The binder covers a patch on a bacterial CULT domain-containing protein, where strands rich in aromatic side chains are bordered by loops and a helix. It is a 92-residue helical minibinder. All structures here are computed, and every binding outcome is a judgment of a modelled interface, not a measurement.

Target sequence: MSSTITTTRTARVDRTPLLLREPRSSGGAGLPDTAPGDETEVKDAAPLVCRRCRTVITGRDQAIVVNDAHLHAFFNPAGVVYEIRCFRQAPGCFIHGRPTTEFTWFNGYSWQFCLCSTCMTHLGWFFSAADFSFYGLIGNRLDAG

Starting binder: MSFREFLEEIKDPRERREKIDKIIRALRRLWPKVKEMARKRGLNWTEEDLEKAIKALEEVAEKEPREFMIFYRNKDDPDMVFHIIFFLLSLV

Computed backbone of the complex, before any changes:
Amino acid sequence: MSSTITTTRTARVDRTPLLLREPRSSGGAGLPDTAPGDETEVKDAAPLVCRRCRTVITGRDQAIVVNDAHLHAFFNPAGVVYEIRCFRQAPGCFIHGRPTTEFTWFNGYSWQFCLCSTCMTHLGWFFSAADFSFYGLIGNRLDAG
Amino acid sequence: MSFREFLEEIKDPRERREKIDKIIRALRRLWPKVKEMARKRGLNWTEEDLEKAIKALEEVAEKEPREFMIFYRNKDDPDMVFHIIFFLLSLV
Repeated sequence: MSSTITTTRTARVDRTPLLLREPRSSGGAGLPDTAPGDETEVKDAAPLVCRRCRTVITGRDQAIVVNDAHLHAFFNPAGVVYEIRCFRQAPGCFIHGRPTTEFTWFNGYSWQFCLCSTCMTHLGWFFSAADFSFYGLIGNRLDAG
Repeated sequence: MSFREFLEEIKDPRERREKIDKIIRALRRLWPKVKEMARKRGLNWTEEDLEKAIKALEEVAEKEPREFMIFYRNKDDPDMVFHIIFFLLSLV
């Protein structure tokens, strides 16, 4: 059984202070002194990969706030809990199934399964409404890349 | 395993049968937890419903190879098993 969050026709998009204040180096400078000066860093996205097969799914720079939180805990009284994180884009996902509102956790959104595009492991859901969409990904099924 | 590789494997009816059996065993193993999850959501699934879902799986394995792969890859995930059974029951 999941918690129902109040309907919003347009999810608020806000970079939480935690996400904006994460001590990631931009340009690879968790070490502000010179990492190799000629490096071409692609790690400013800080990739998140499928825990099972290591396919790149999304990046920390894709994190967004939906309904006032980036991290949501959904559970039923029987103690089954998903901790999901919201992302604007997740190119490594395969979106599967017809959109449905059945059992949706985000009132006003339809969902489809979001699977690893390589190994088909269930990673979360793609949530869509008329004017906004996002990926709700299960945090413990991703790893830092 | 990619979907392409999965498709090649299940062309062999023996491989397909073995994967179906693995899914069935997982459904039965997780059934007590999944039945309780369903009850909390107002669904009163019975043992008869489990058997109907298992029967429908046979058809999905033949006709819907992407669904079949999704079931196979996620058979040990209780929340996916809930959705697998819900989906299978919608076909009956």

Residues belong to the binder unless assigned to the target.

## Mutant 1: F3Y, R73D, N74T

The F3Y/R73D/N74T mutant is predicted to bind far less avidly than the starting design. In that design, F3 grazes target T118, R73 in helix 4 hydrogen-bonds to the backbone of target C119, and loop residue N74 to that of target M120 and H122. The mutant has no reliable pose. Shorter side chains may miss these backbone groups, but no single replacement can be blamed.

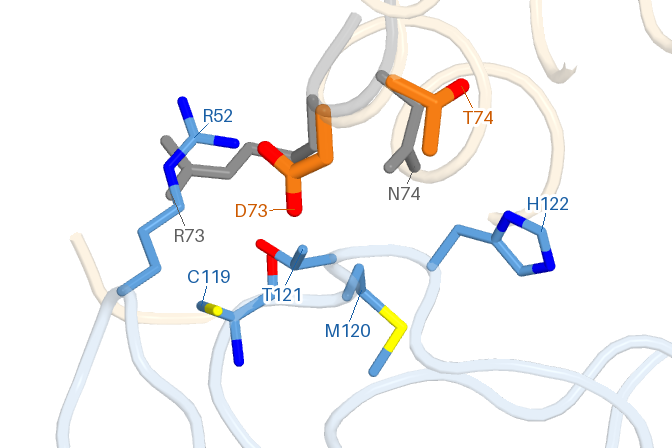
R73D and N74T, overlaid on the earlier pose near target R52 and C119 to H122, with old side chains gray, new ones orange and target residues blue. Only one of the repeated predictions is pictured each time, with dashes for its possible hydrogen bonds; the discussion ignores those that don't recur across predictions.

## Mutant 2: E36F, E67L, D79S

Under E36F, E67L and D79S, predicted affinity drops sharply. E36 has no lasting contact, but E67 in helix 4 hydrogen-bonds to target H96, and D79 in helix 5 to target Y82. Leucine cannot make such a bond and serine has less reach. Either change might explain why the pose becomes uncertain.

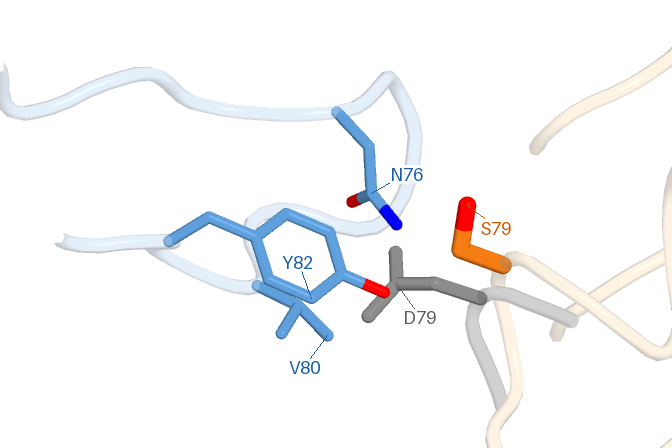
D79S beside target N76, V80 and Y82.

## Mutant 3: K40F, I70D, F86W

The computed consequence of K40F, I70D and F86W is greatly weakened binding. K40 has no regular partner, I70 rests on target H96 and L115, and F86 lies against target E102. The mutant finds no convincing placement. Putting a charge at the nonpolar contact of I70 is a plausible cause, though it is not tested alone.

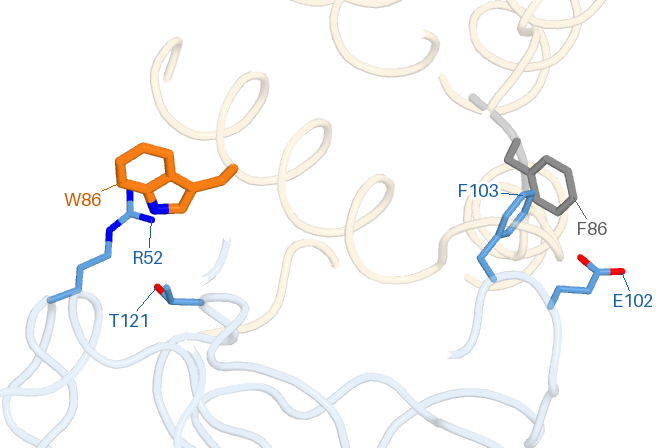
F86W, overlaid on the earlier pose near target R52, E102, F103 and T121.

## Mutant 4: E67A

E67A is likely a major setback for predicted binding. Glutamate lies against target H96 and hydrogen-bonds to it, while alanine leaves the binder without a dependable pose. A methyl group offers neither reach nor a polar tip, which suggests that this site needs one or both.

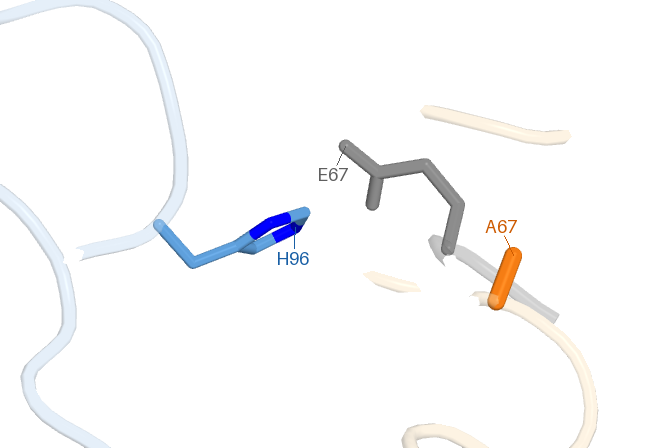
E67A beside target H96.

## Mutant 5: D77E

For the D77E variant, the modelled strength of binding shrinks drastically. D77, in the loop between helices 4 and 5, forms a salt bridge with target R141. Glutamate keeps the charge, yet no clear pose emerges. Its extra methylene may misplace the carboxylate or disturb the loop.

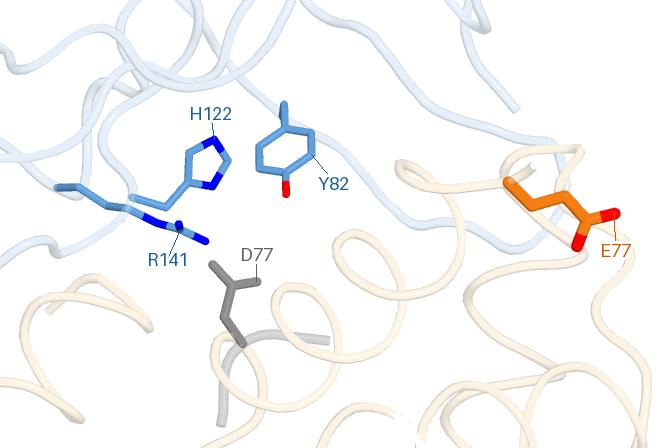
D77E, overlaid on the earlier pose near target Y82, H122 and R141.

## Mutant 6: R66K

Following R66K, the binder is expected to hold the target much less tightly. R66 in helix 4 lies against target F94, and the lysine version cannot be placed with confidence. Both are positive, so the broad, flat guanidinium group may be what suits the aromatic ring.

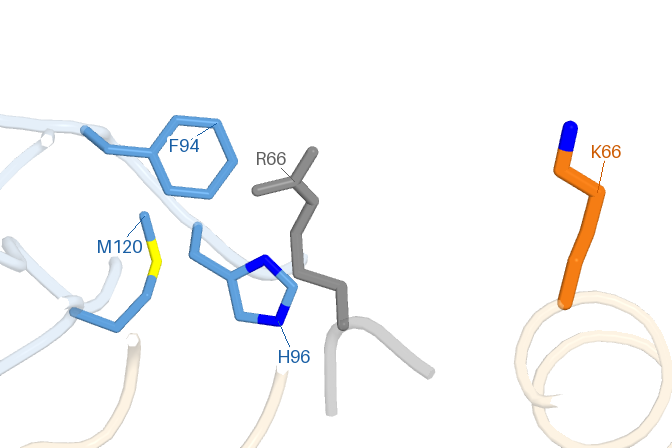
R66K, overlaid on the earlier pose near target F94, H96 and M120.

## Mutant 7: I20L

The I20L mutant is predicted to bind about as well as the starting design. Neither side chain at this helix 2 position keeps contact with the target, and both are similarly sized and hydrophobic. The replacement is not kept.

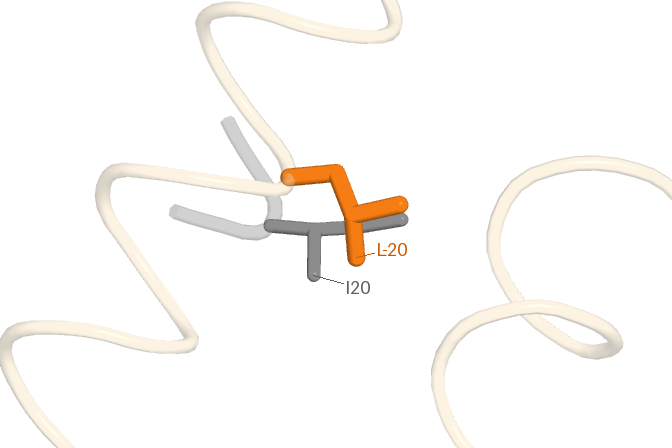
I20L, with no target residue close enough to draw.

## Mutant 8: D77F

Under D77F, computed affinity falls steeply. Phenylalanine cannot form the salt bridge to target R141, and the pose becomes unreliable. Together with D77E, this suggests that the position needs aspartate's short length, probably along with its charge.

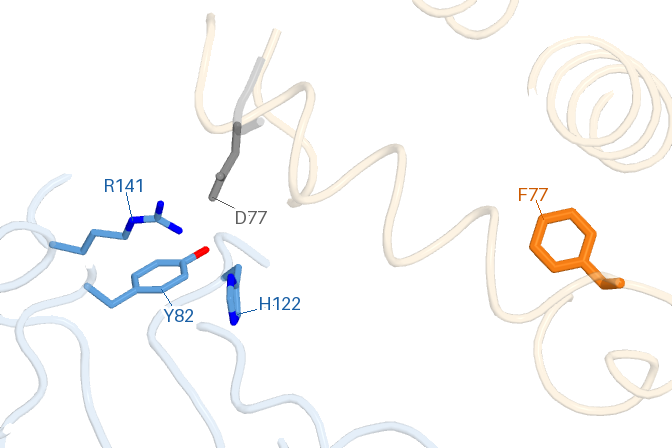
D77F, overlaid on the earlier pose near target Y82, H122 and R141.

## Mutant 9: K40E

The predicted consequence of K40E is much weaker binding, with no trustworthy pose. K40 in helix 2 has no persistent target contact in the starting design, so the contacts do not explain the loss. The starting design remains the best so far.

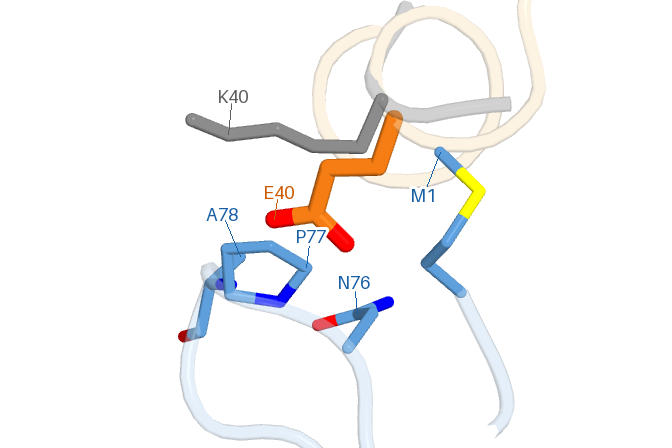
K40E, overlaid on the earlier pose near target N76, P77 and A78.

## Mutant 10: F3L

F3L is likely an improvement in modelled binding. Leucine in helix 1 only brushes target T118, as phenylalanine does. However, the pose shifts and R73 gains packing against target R52 and T121, so the smaller side chain may help indirectly. F3L is carried forward.

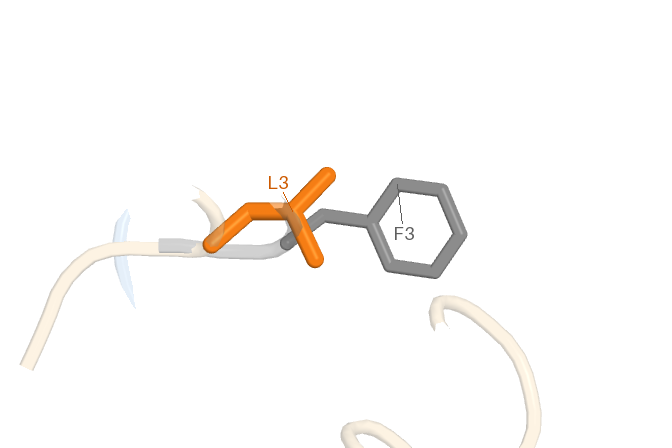
F3L, with no target residue near enough to show.

## Mutant 11: R16K

For the R16K variant, predicted binding persists at about the level of the best design so far. Neither residue at this helix 2 site engages the target steadily, which may be why the swap is tolerated here but not at R66. It is not kept.

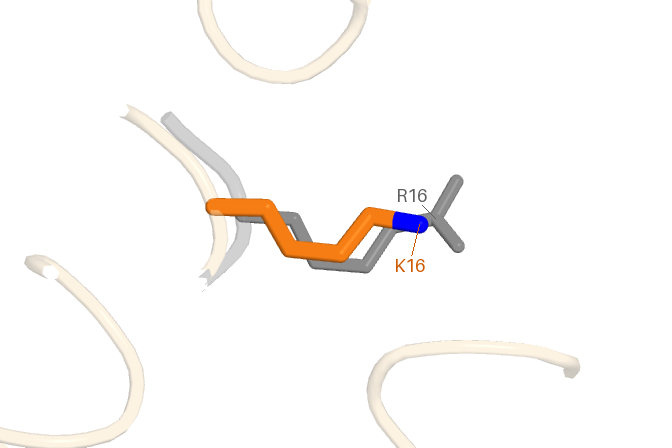
R16K, with no target residue within drawing range.

## Mutant 12: K33N

Following K33N, the binder is expected to bind about as tightly as the best design so far. K33 in helix 2 leans on target A78, and the shorter asparagine gives up that contact, which therefore seems to contribute little. Lysine stays.

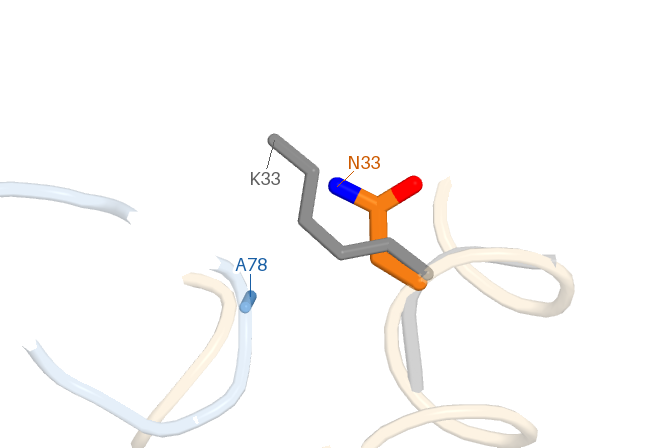
K33N near target A78, with the old binder overlaid on the new pose.

## Mutant 13: S2N, W31F, N44E

The S2N/W31F/N44E mutant is predicted to bind more avidly than the best design so far. Position 2 skims target T118 before and after, while positions 31 in helix 2 and 44 in a loop have no lasting contact in either form. The contacts do not account for the gain, and no replacement can be singled out. All three are carried forward.

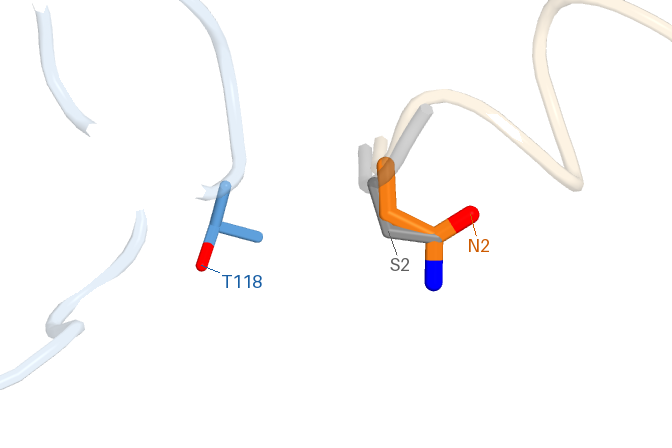
S2N beside target T118.

## Mutant 14: K75P

Under K75P, predicted affinity goes up. Neither lysine nor proline holds a target contact, but nearby D77 gains packing on target H122, while R73 loses its packing on target T121. Proline restricts the backbone and may steady the loop carrying N74 and D77. K75P is kept.

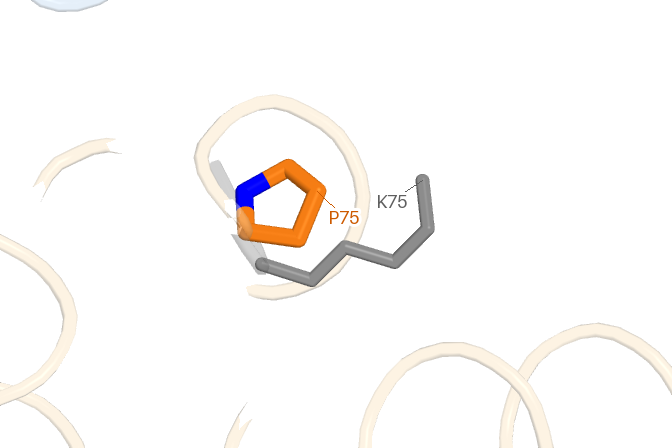
K75P, with no target residue close enough to draw.

## Mutant 15: M1R, D77E, D79N

The expected consequence of M1R, D77E and D79N is severely weakened binding, without a credible pose. In the best design so far, M1 grazes target T118 and C119, D77 bonds to target H122 and R141, and D79 hydrogen-bonds to target N76 and Y82. D77E alone is already costly in mutant 5, so this result says little about the other two.

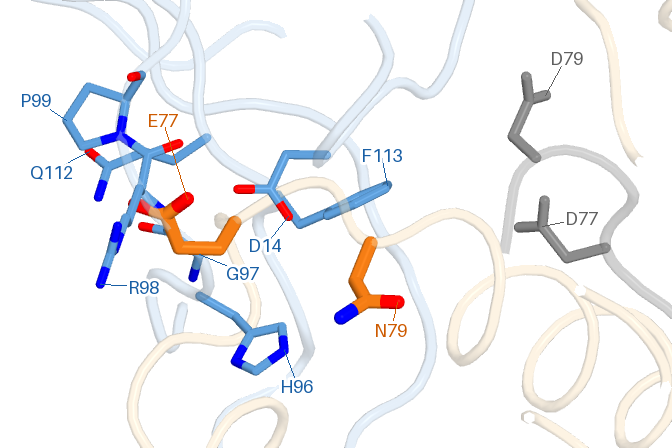
D79N and D77E, overlaid on the earlier pose, with target residues including H96, Q112 and F113.

## Mutant 16: P78L

P78L is likely a large setback for computed binding. P78 has no steady target contact, yet leucine leaves the pose unresolved. The proline sits at the start of helix 5, between D77 and D79, and may set the backbone shape that presents both to the target.

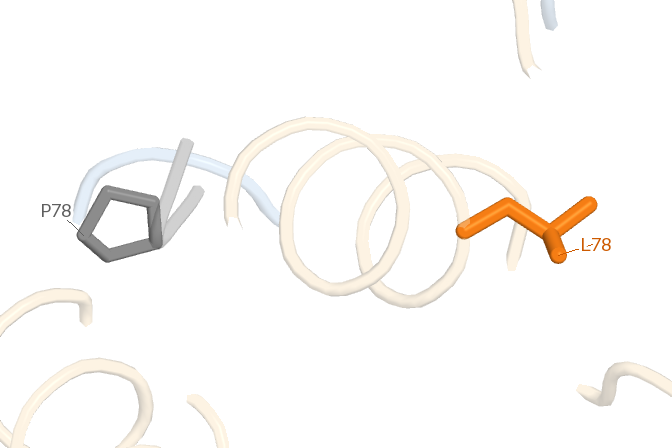
P78L, overlaid on the earlier pose, with no target residue near enough to show.

## Mutant 17: F87V

For the F87V variant, the predicted strength of binding grows. Neither residue at this helix 5 position keeps a target contact, but R73 picks up a backbone hydrogen bond to target R52, one also seen in the starting design. The smaller side chain may let the helices settle differently. F87V is carried forward.

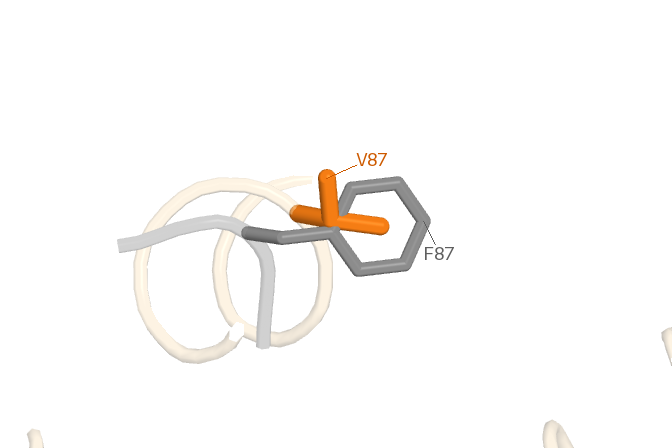
F87V, with no target residue within drawing range.

## Mutant 18: R73V, D77E, D79S

Following R73V, D77E and D79S, the binder is predicted to bind far less tightly, and its placement becomes uncertain. In the best design so far, R73 lies along target R52, C119 and M120, D77 pairs with target H122 and R141, and D79 touches target N76, Y82 and F113. Valine and serine have less reach, but D77E could explain the loss by itself.

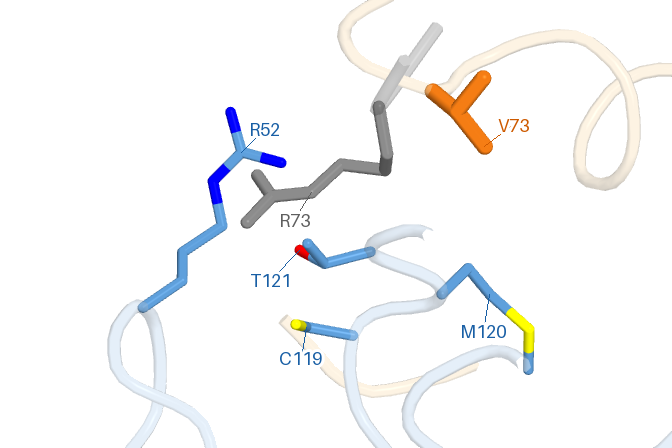
R73V, overlaid on the earlier pose near target R52, C119, M120 and T121.

## What the predictions favor

The best design overall is mutant 17, which carries S2N, F3L, W31F, N44E, K75P and F87V. Its modelled interface is confident, and it is predicted to bind far better than the starting design.

Final binder: MNLREFLEEIKDPRERREKIDKIIRALRRLFPKVKEMARKRGLEWTEEDLEKAIKALEEVAEKEPREFMIFYRNPDDPDMVFHIIFVLLSLV

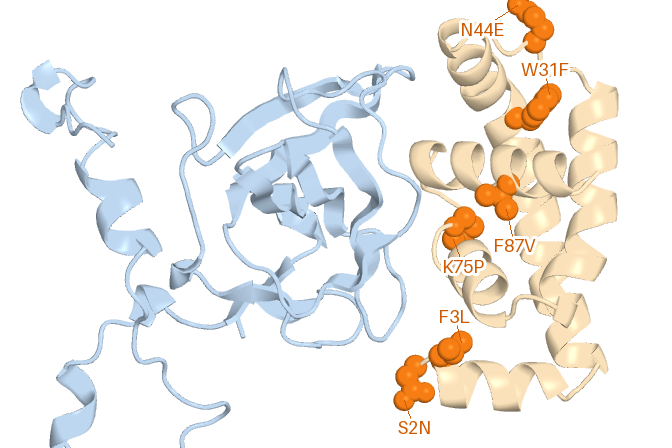
The final complex, with the target pale blue, the binder pale orange and side chains that differ from the start as orange spheres.

The predictions favor leaving helix 4, helix 5 and their connecting loop intact where they meet the target. Single replacements support aspartate at 77, facing target R141 and H122, arginine at 66 against target F94, and proline at 78. They also favor glutamate at 67, which bonds to target H96 in the starting design, and lysine at 40, which bonds to the backbone of target P77 in the final one.

Other preferences are inferred from contacts and combined mutants. Nonpolar M69, I70 and M80 cover the patch around target F113, L115 and M120. R73 and N74 hydrogen-bond to the backbone of the target loop from C119 to H122. D79 bonds to target N76 and Y82, H83 bonds to target H96, and R41 forms a salt bridge with target E102.

The predicted gains come from positions with little or no target contact, including smaller hydrophobic residues at 3 and 87 and a loop proline at 75. The changes to avoid are reversing the charge at 40, removing the proline at 78, trimming E67 to alanine, and replacing R66 or D77, even with a residue of the same charge.